A histidine among methionines marks this site on PCu(A)C, a copper chaperone from Sphingomonadales. These residues lie on strands, bordered by loops rich in proline, glycine and alanine.

The target's sequence is: MRHGIWPALMLALAVAACGETPAEAPAAEAGALTGVTVTQGRLSLPPVKGNPAAVYFEIANAGDKDLMIRAATVEGAASTQLHQMGTWNLQPSMDQLMQVPVPKGQTVKFAPGGLHVMVYELSDTLAAGGTTQVTLNLVGGETVTFPVEIRAAGDER

The starting design, a helical minibinder of 94 residues, is: DLDEEFYMILAEYARMSGPMTPRRLRALQRFYRRARRYVRRNRGRPVSERIIRELRRLARIFVRAFFGDEASDEDLEGYAEFFFNLALNYFRRQ

Folding the sequences together gives this model.
Amino acid sequence: MRHGIWPALMLALAVAACGETPAEAPAAEAGALTGVTVTQGRLSLPPVKGNPAAVYFEIANAGDKDLMIRAATVEGAASTQLHQMGTWNLQPSMDQLMQVPVPKGQTVKFAPGGLHVMVYELSDTLAAGGTTQVTLNLVGGETVTFPVEIRAAGDER
Amino acid sequence: DLDEEFYMILAEYARMSGPMTPRRLRALQRFYRRARRYVRRNRGRPVSERIIRELRRLARIFVRAFFGDEASDEDLEGYAEFFFNLALNYFRRQ
Repeated sequence: MRHGIWPALMLALAVAACGETPAEAPAAEAGALTGVTVTQGRLSLPPVKGNPAAVYFEIANAGDKDLMIRAATVEGAASTQLHQMGTWNLQPSMDQLMQVPVPKGQTVKFAPGGLHVMVYELSDTLAAGGTTQVTLNLVGGETVTFPVEIRAAGDER
Repeated sequence: DLDEEFYMILAEYARMSGPMTPRRLRALQRFYRRARRYVRRNRGRPVSERIIRELRRLARIFVRAFFGDEASDEDLEGYAEFFFNLALNYFRRQ
């Protein structure tokens, strides 16, 4: 005798997909801080394999203390750096940052043309349409972990 | 400033593909100025086949100048479509 109950449950979940399911505003999981939320997490794959990827997101600090991001890790990648784009007289720079402040009561945006997490040496398991996990390491030892949607190069939506 | 934001986005992705040599910087700046001029001239117009064709043409010129023989024809098409889409988004935000 087979326990065929599981297929019916899976179908019911698929029908209930009419609810919202976007990861745009997920609560941070393990390592989460009270009042801190991360939304719009995405990893943009490079247009040519072997180039670095970029991670973008928004982090809102509705907690009661200032935060400082000092590092990030990406599941399925070897290393990362925190970067900010700058320019002077059309002379672009890409500055590595040691820390990124997230003052209490503020939202900090990591978006193309500004702050981003540069991601190096991606595993082949990181494919467009999939997900991976990003962990922000804060000054003081606390962490925030959130999912990112993996997007093909040039997919701005 | 939408123009400055557009340049910063172009520069970010151009820099992510490798070092910014003087040749590459000149190609980037030329693309920015030409795309900006065209978009400003057509501000307020809906997206049309003509606008798509021109922005794509500018992107193709850019990636050939920027990457030269360092990229295959297939990769150049991928890069051209990528930078074209950045310019089209910039146009749409006007």

Every effect described here is judged from a predicted model of the interface, so structures and outcomes alike are computed rather than measured. Each candidate adds binder mutations to the current lead, the best design so far, which at first is the starting design.

Q: In the binder's first helix, Y7 rests on target P92, and M16 lies against target P52, A53, A54 and M118. What does Y7M/M16F do?

A: It gives a far poorer predicted binder, with no reliable placement on the target. A rigid ring may not fit where methionine does, but the effects of the two mutations cannot be separated.

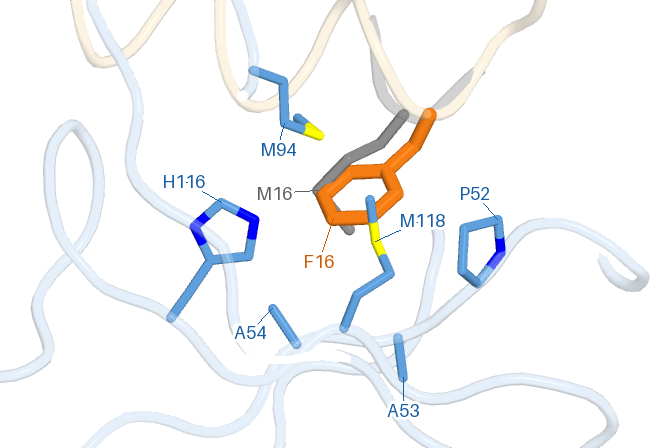
M16F, overlaid on the earlier pose near target P52, A53, A54 and M118, with the old side chain gray, the new one orange and target residues blue. Here and below, any dashes link polar atoms that lie close in one sampled model; the text goes by what most predictions agree on, which may be fewer bonds.

Q: Binder E12, also in the first helix, hydrogen-bonds to target Y56 and the G113 backbone, and touches M85, M94, P112 and H116. How does E12R fare?

A: It comes out far behind in the prediction, and its position on the target is uncertain. Arginine is longer and oppositely charged, and probably cannot replace a carboxylate that accepts hydrogen bonds.

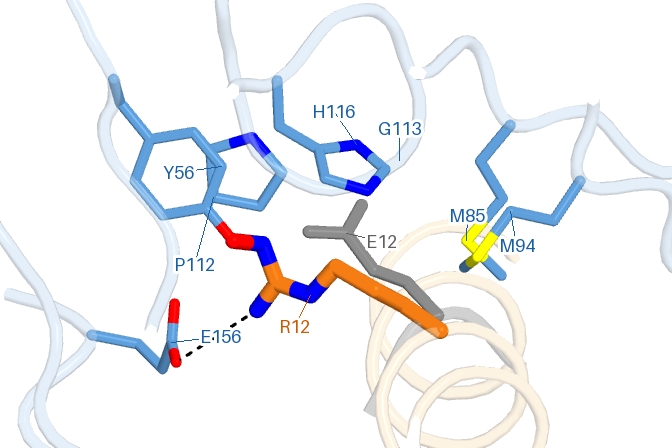
E12R among target Y56, M85, G113 and H116.

Q: Binder N85, in the fourth helix, has no consistent contact with the target. What follows from N85R?

A: The mutation is predicted to stabilize the complex greatly, and this candidate becomes the current lead. R85 lies against target G154, so its extra length plausibly bridges a gap to that loop. The acidic target residues D155 and E156 may also suit a positive charge, though no salt bridge appears.

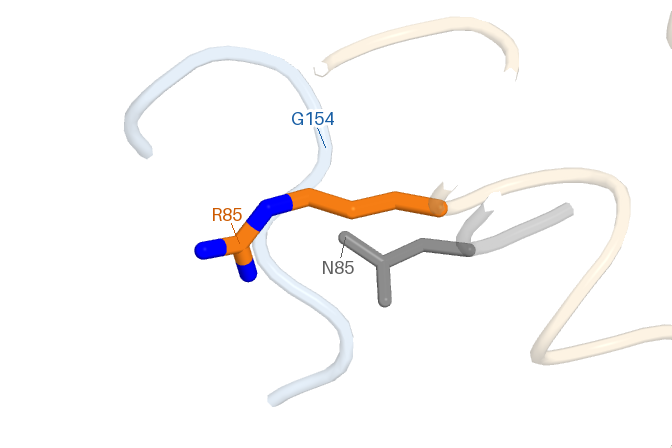
N85R beside target G154.

Q: Binder D75, in the fourth helix, touches target V48. Is D75V expected to help or hurt?

A: It is expected to hurt badly, leaving no dependable binding arrangement. Pairing two valines looks reasonable, and the contact does not explain the result. Aspartate may support the start of its helix better than branched valine does.

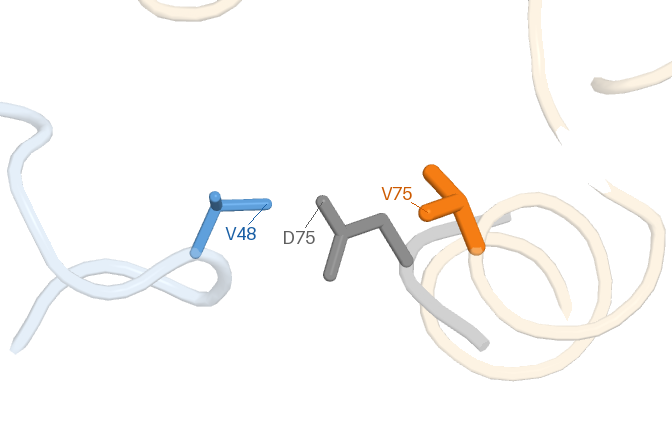
D75V beside target V48.

Q: In the current lead, E12 hydrogen-bonds to target H116 as well as Y56 and the G113 backbone. What happens with E12H?

A: This is a much poorer predicted binder. H12 keeps the bonds to target Y56 and G113 but loses the bond to H116 and the contact with M85, while binder M8 and I9 also lose packing. The carboxylate seems to suit this polar cluster in a way that a ring cannot copy.

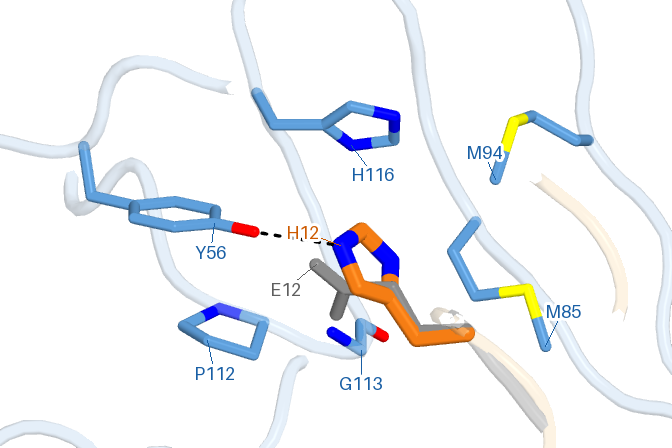
E12H near target Y56, M85, G113 and H116, with the old binder overlaid on the new pose.

Q: In the first helix, binder I9 meets target P112, and M16 meets target P52, A53 and M118. Where does I9T/M16Y land?

A: Far behind in the prediction, without a trustworthy pose. Threonine offers the proline less nonpolar surface, and tyrosine may crowd the space that methionine occupies. Either or both could be responsible.

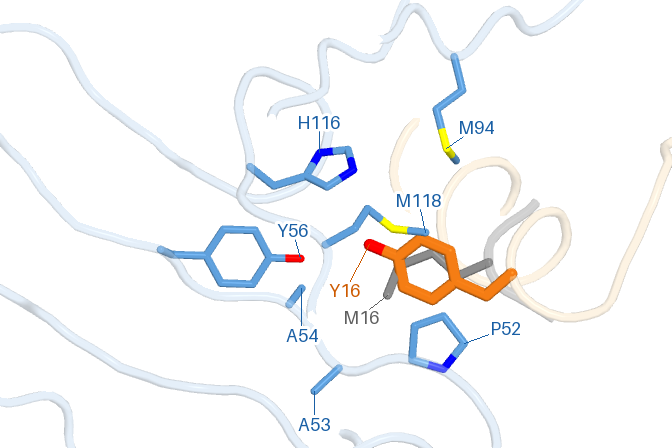
M16Y among target P52, A53, A54 and M118.

Q: Binder M16 spans target P52, A53 and M118. What does M16L do by itself?

A: It is predicted to be very harmful. L16 touches target M94 and M118 but leaves P52 and A53. Binder S17 gains a backbone hydrogen bond to target N51, yet binder Y79 loses its bond there and D75 parts from target V48. Being nonpolar is apparently not enough, and the shorter, branched leucine may shift how the binder sits.

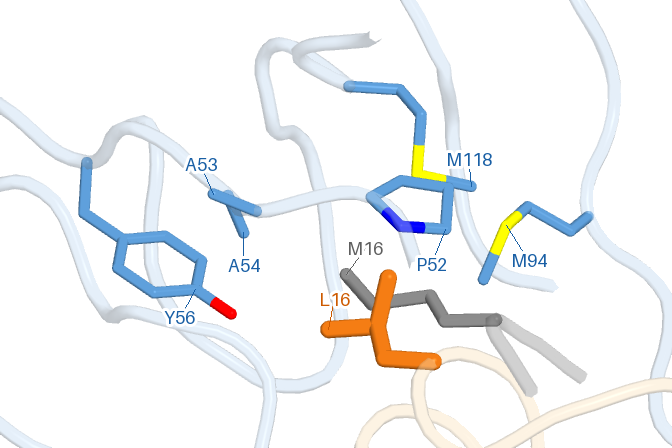
M16L among target P52, A53, M94 and M118.

Q: Binder M8, in the first helix, lies along target M85, G86, T87 and G113, a turn from E12 and its bonds to target Y56, G113 and H116. How does M8R/E12F compare?

A: The pair is predicted to destabilize the complex severely. R8 bonds to the target's G113 backbone but leaves M85, and F12 nestles against target A54, M85, M94, H116 and M118. That packing probably cannot repay the loss of glutamate's hydrogen bonds, although M8R may share the blame.

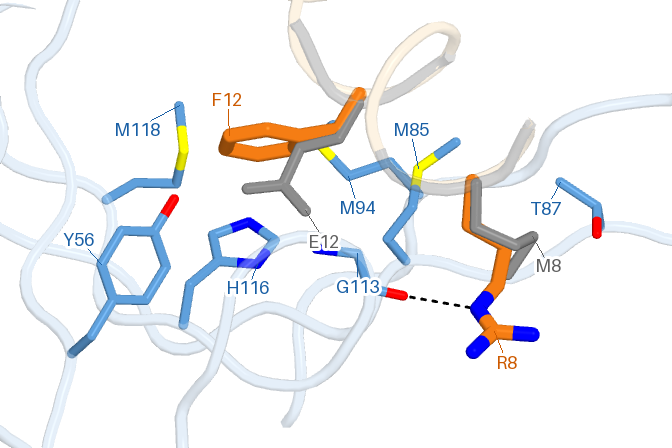
M8R/E12F near target Y56, M85, T87, G113 and H116, with the old binder overlaid on the new pose.

Q: From the second helix, binder L25 touches target P92. What is the effect of L25A?

A: It is expected to hurt, though less than the preceding losses. A25 has no lasting target contact, and binder Y7 and M8 settle against target P92 while giving up L90 and T87, respectively. Alanine is probably too short to support this edge of the interface.

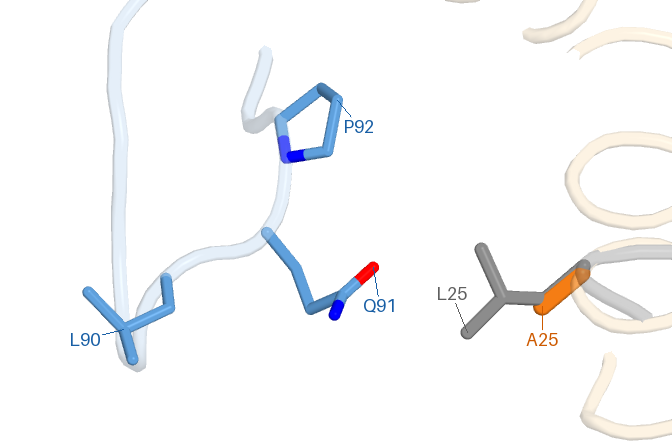
L25A near target L90, Q91 and P92.

Q: Binder I9 sits against target P112. How does I9Y turn out?

A: The candidate is a far poorer predicted binder and cannot be placed with confidence. Aromatic rings often stack well on proline, but there may be too little room beside this loop.

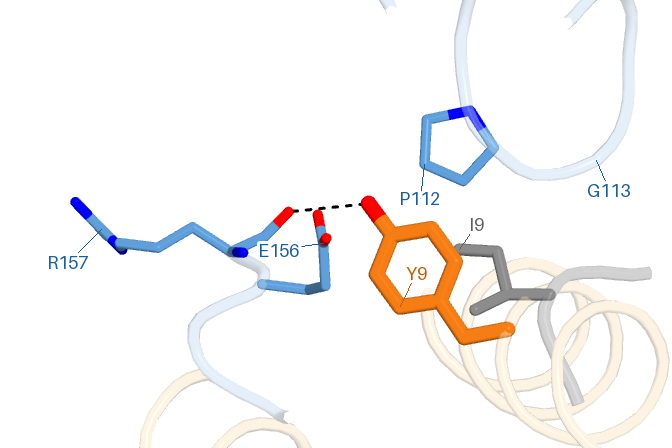
I9Y near target P112, G113, E156 and R157.

Q: Binder G78, in the fourth helix, only grazes target P47. What does G78V bring?

A: It is predicted to be strongly harmful. V78 gains no stable contact, while binder M16 loses target P52 and binder R85 loses target G154. The added bulk may nudge the helices out of position.

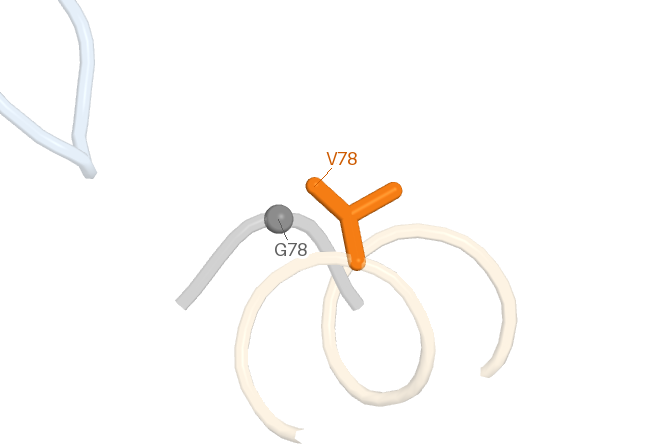
G78V, with no target residue close enough to be drawn.

Q: Binder M16 still contacts target P52, A53 and M118. What about M16H?

A: It is predicted to be harmless, about level with the current lead, which stays unchanged. H16 touches target M94 and M118 and hydrogen-bonds to H116, while binder R85 slips off target G154. The new bond, which leucine cannot make, may offset the lost packing.

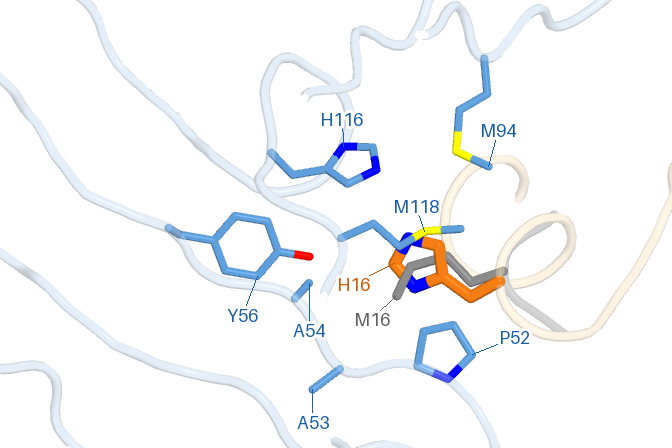
M16H among target P52, M94, H116 and M118.

Q: Binder R15, in the first helix, leans on target M94. How does R15L fare?

A: It comes out ahead in the prediction and joins N85R in the current lead. L15 keeps target M94 and adds M85, P92 and S93, although binder Q29 and Y32 leave target L90. This largely nonpolar patch likely suits a compact hydrocarbon better than a charged side chain.

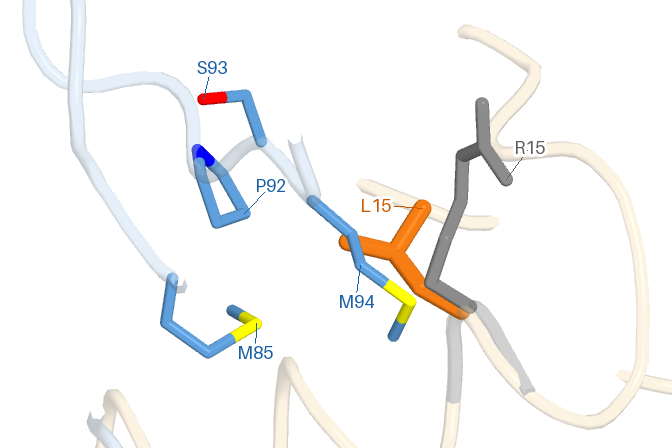
R15L among target M85, P92, S93 and M94.

Q: Binder E12 bonds to target Y56, H116 and the G113 backbone, and binder L25 now touches target Q91 and P92. What results from E12Y/L25R?

A: A much poorer predicted binder. Y12 keeps a hydrogen bond to target Y56 but not to H116 or G113, and R25 bonds to target Q91 but leaves P92. Binder M8 and Y13 also lose contacts. Earlier candidates make the missing glutamate the likelier cause, though this pair does not isolate it.

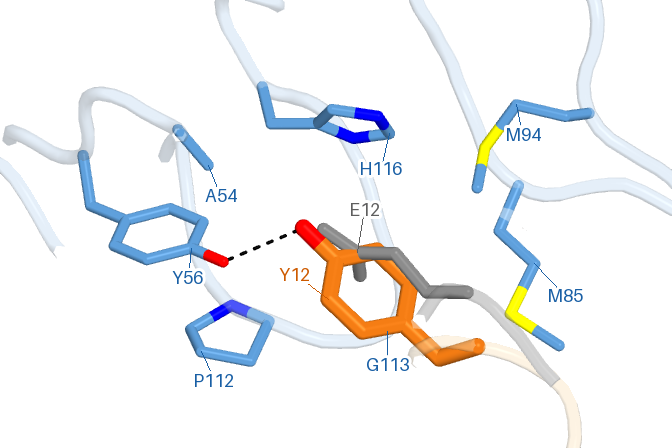
E12Y among target Y56, M85, M94, G113 and H116.

Q: Late in the fourth helix, binder N89 touches target E156. What does N89H do?

A: It makes little difference in the prediction and is not carried forward. H89 holds the same contact, and binder L86 also reaches target E156. This peripheral position seems to accept either polar side chain.

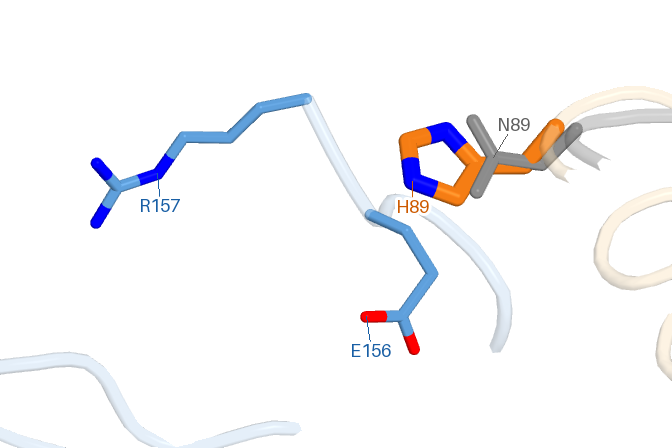
N89H beside target E156 and R157.

Q: Binder A11, in the first helix, rests on target P92. What is expected of A11L?

A: It is expected to hurt a great deal. L11 reaches target M85 as well as P92, but binder M8 loses target G86 and T87. Leucine may act as a wedge where alanine lets the helix lie close.

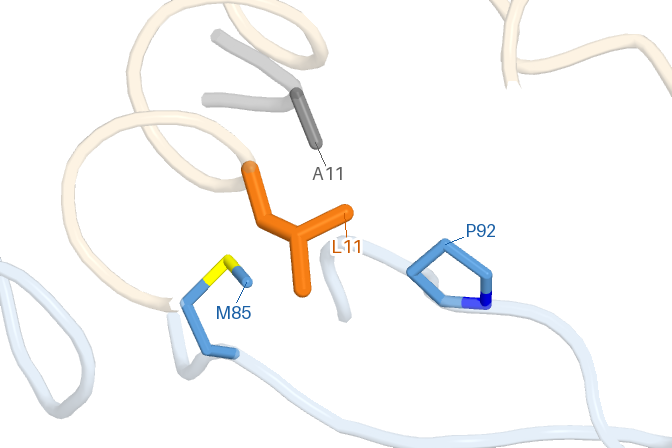
A11L beside target M85 and P92.

Q: Binder Y13, in the first helix, hydrogen-bonds to target Y56, and binder F82, in the fourth, lies against target P47, A153 and G154. How does Y13A/F82Y compare?

A: The pair is predicted to be helpful, and both mutations are kept. A13 makes no persistent target contact, and Y82 has the same partners as phenylalanine. Binder E12 gains packing against target P112 and G113, and binder M16 against target A54. Removing the bulky Y13 may let the first helix settle closer, but neither mutation can be credited alone.

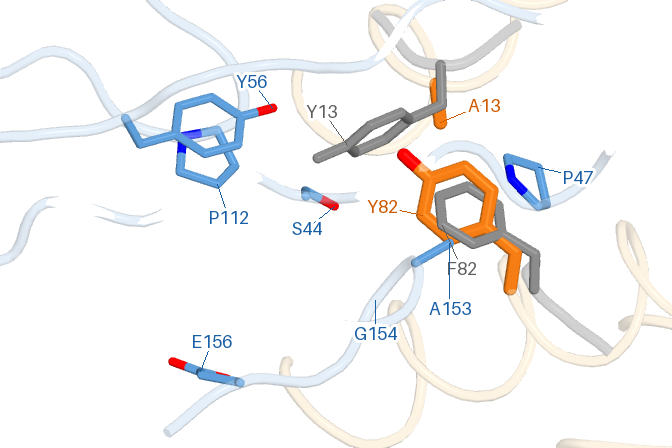
Y13A/F82Y with target P47, Y56, P112, A153 and G154.

The best design overall carries Y13A/R15L/F82Y/N85R. It is a far better predicted binder than the start, with a confidently modelled interface.

Its sequence is: DLDEEFYMILAEAALMSGPMTPRRLRALQRFYRRARRYVRRNRGRPVSERIIRELRRLARIFVRAFFGDEASDEDLEGYAEYFFRLALNYFRRQ

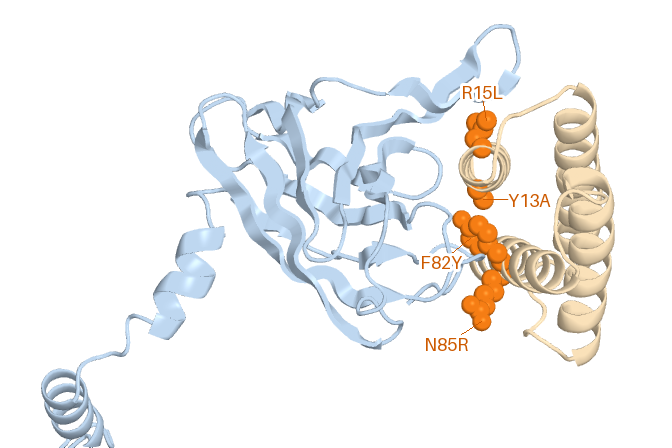
The whole final complex, with the target pale blue, the binder pale orange and the side chains that differ from the start as orange spheres.

The predictions favor a first helix anchored by glutamate at position 12, hydrogen-bonded to target Y56, H116 and the G113 backbone. Around it they favor closely fitted nonpolar side chains: leucine at 15 against target M85 and M94, a small alanine at 11 and a full leucine at 25 against target P92, and isoleucine at 9 against target P112. Binder Y7 and M8 add packing, though neither is varied alone. Position 16 takes methionine, or a histidine that bonds to target H116.

Along the binder's fourth helix, the favored design keeps D75 and Y79 on the target loop from P47 to N51, with glycine at 78 and an aromatic ring at 82. Arginine at 85 brings the largest predicted gain, and in the final model it touches target G154 and bonds to the A153 backbone. Binder position 89 accepts asparagine or histidine, and the hydrogen bond from Y13 is dispensable, at least alongside F82Y.

The predictions argue against replacing binder E12, adding bulk at 9, 11 or 78, trimming L25, and placing leucine at 16 or valine at 75. On this target, extra nonpolar surface seems to help only where it fits without disturbing the neighbouring contacts.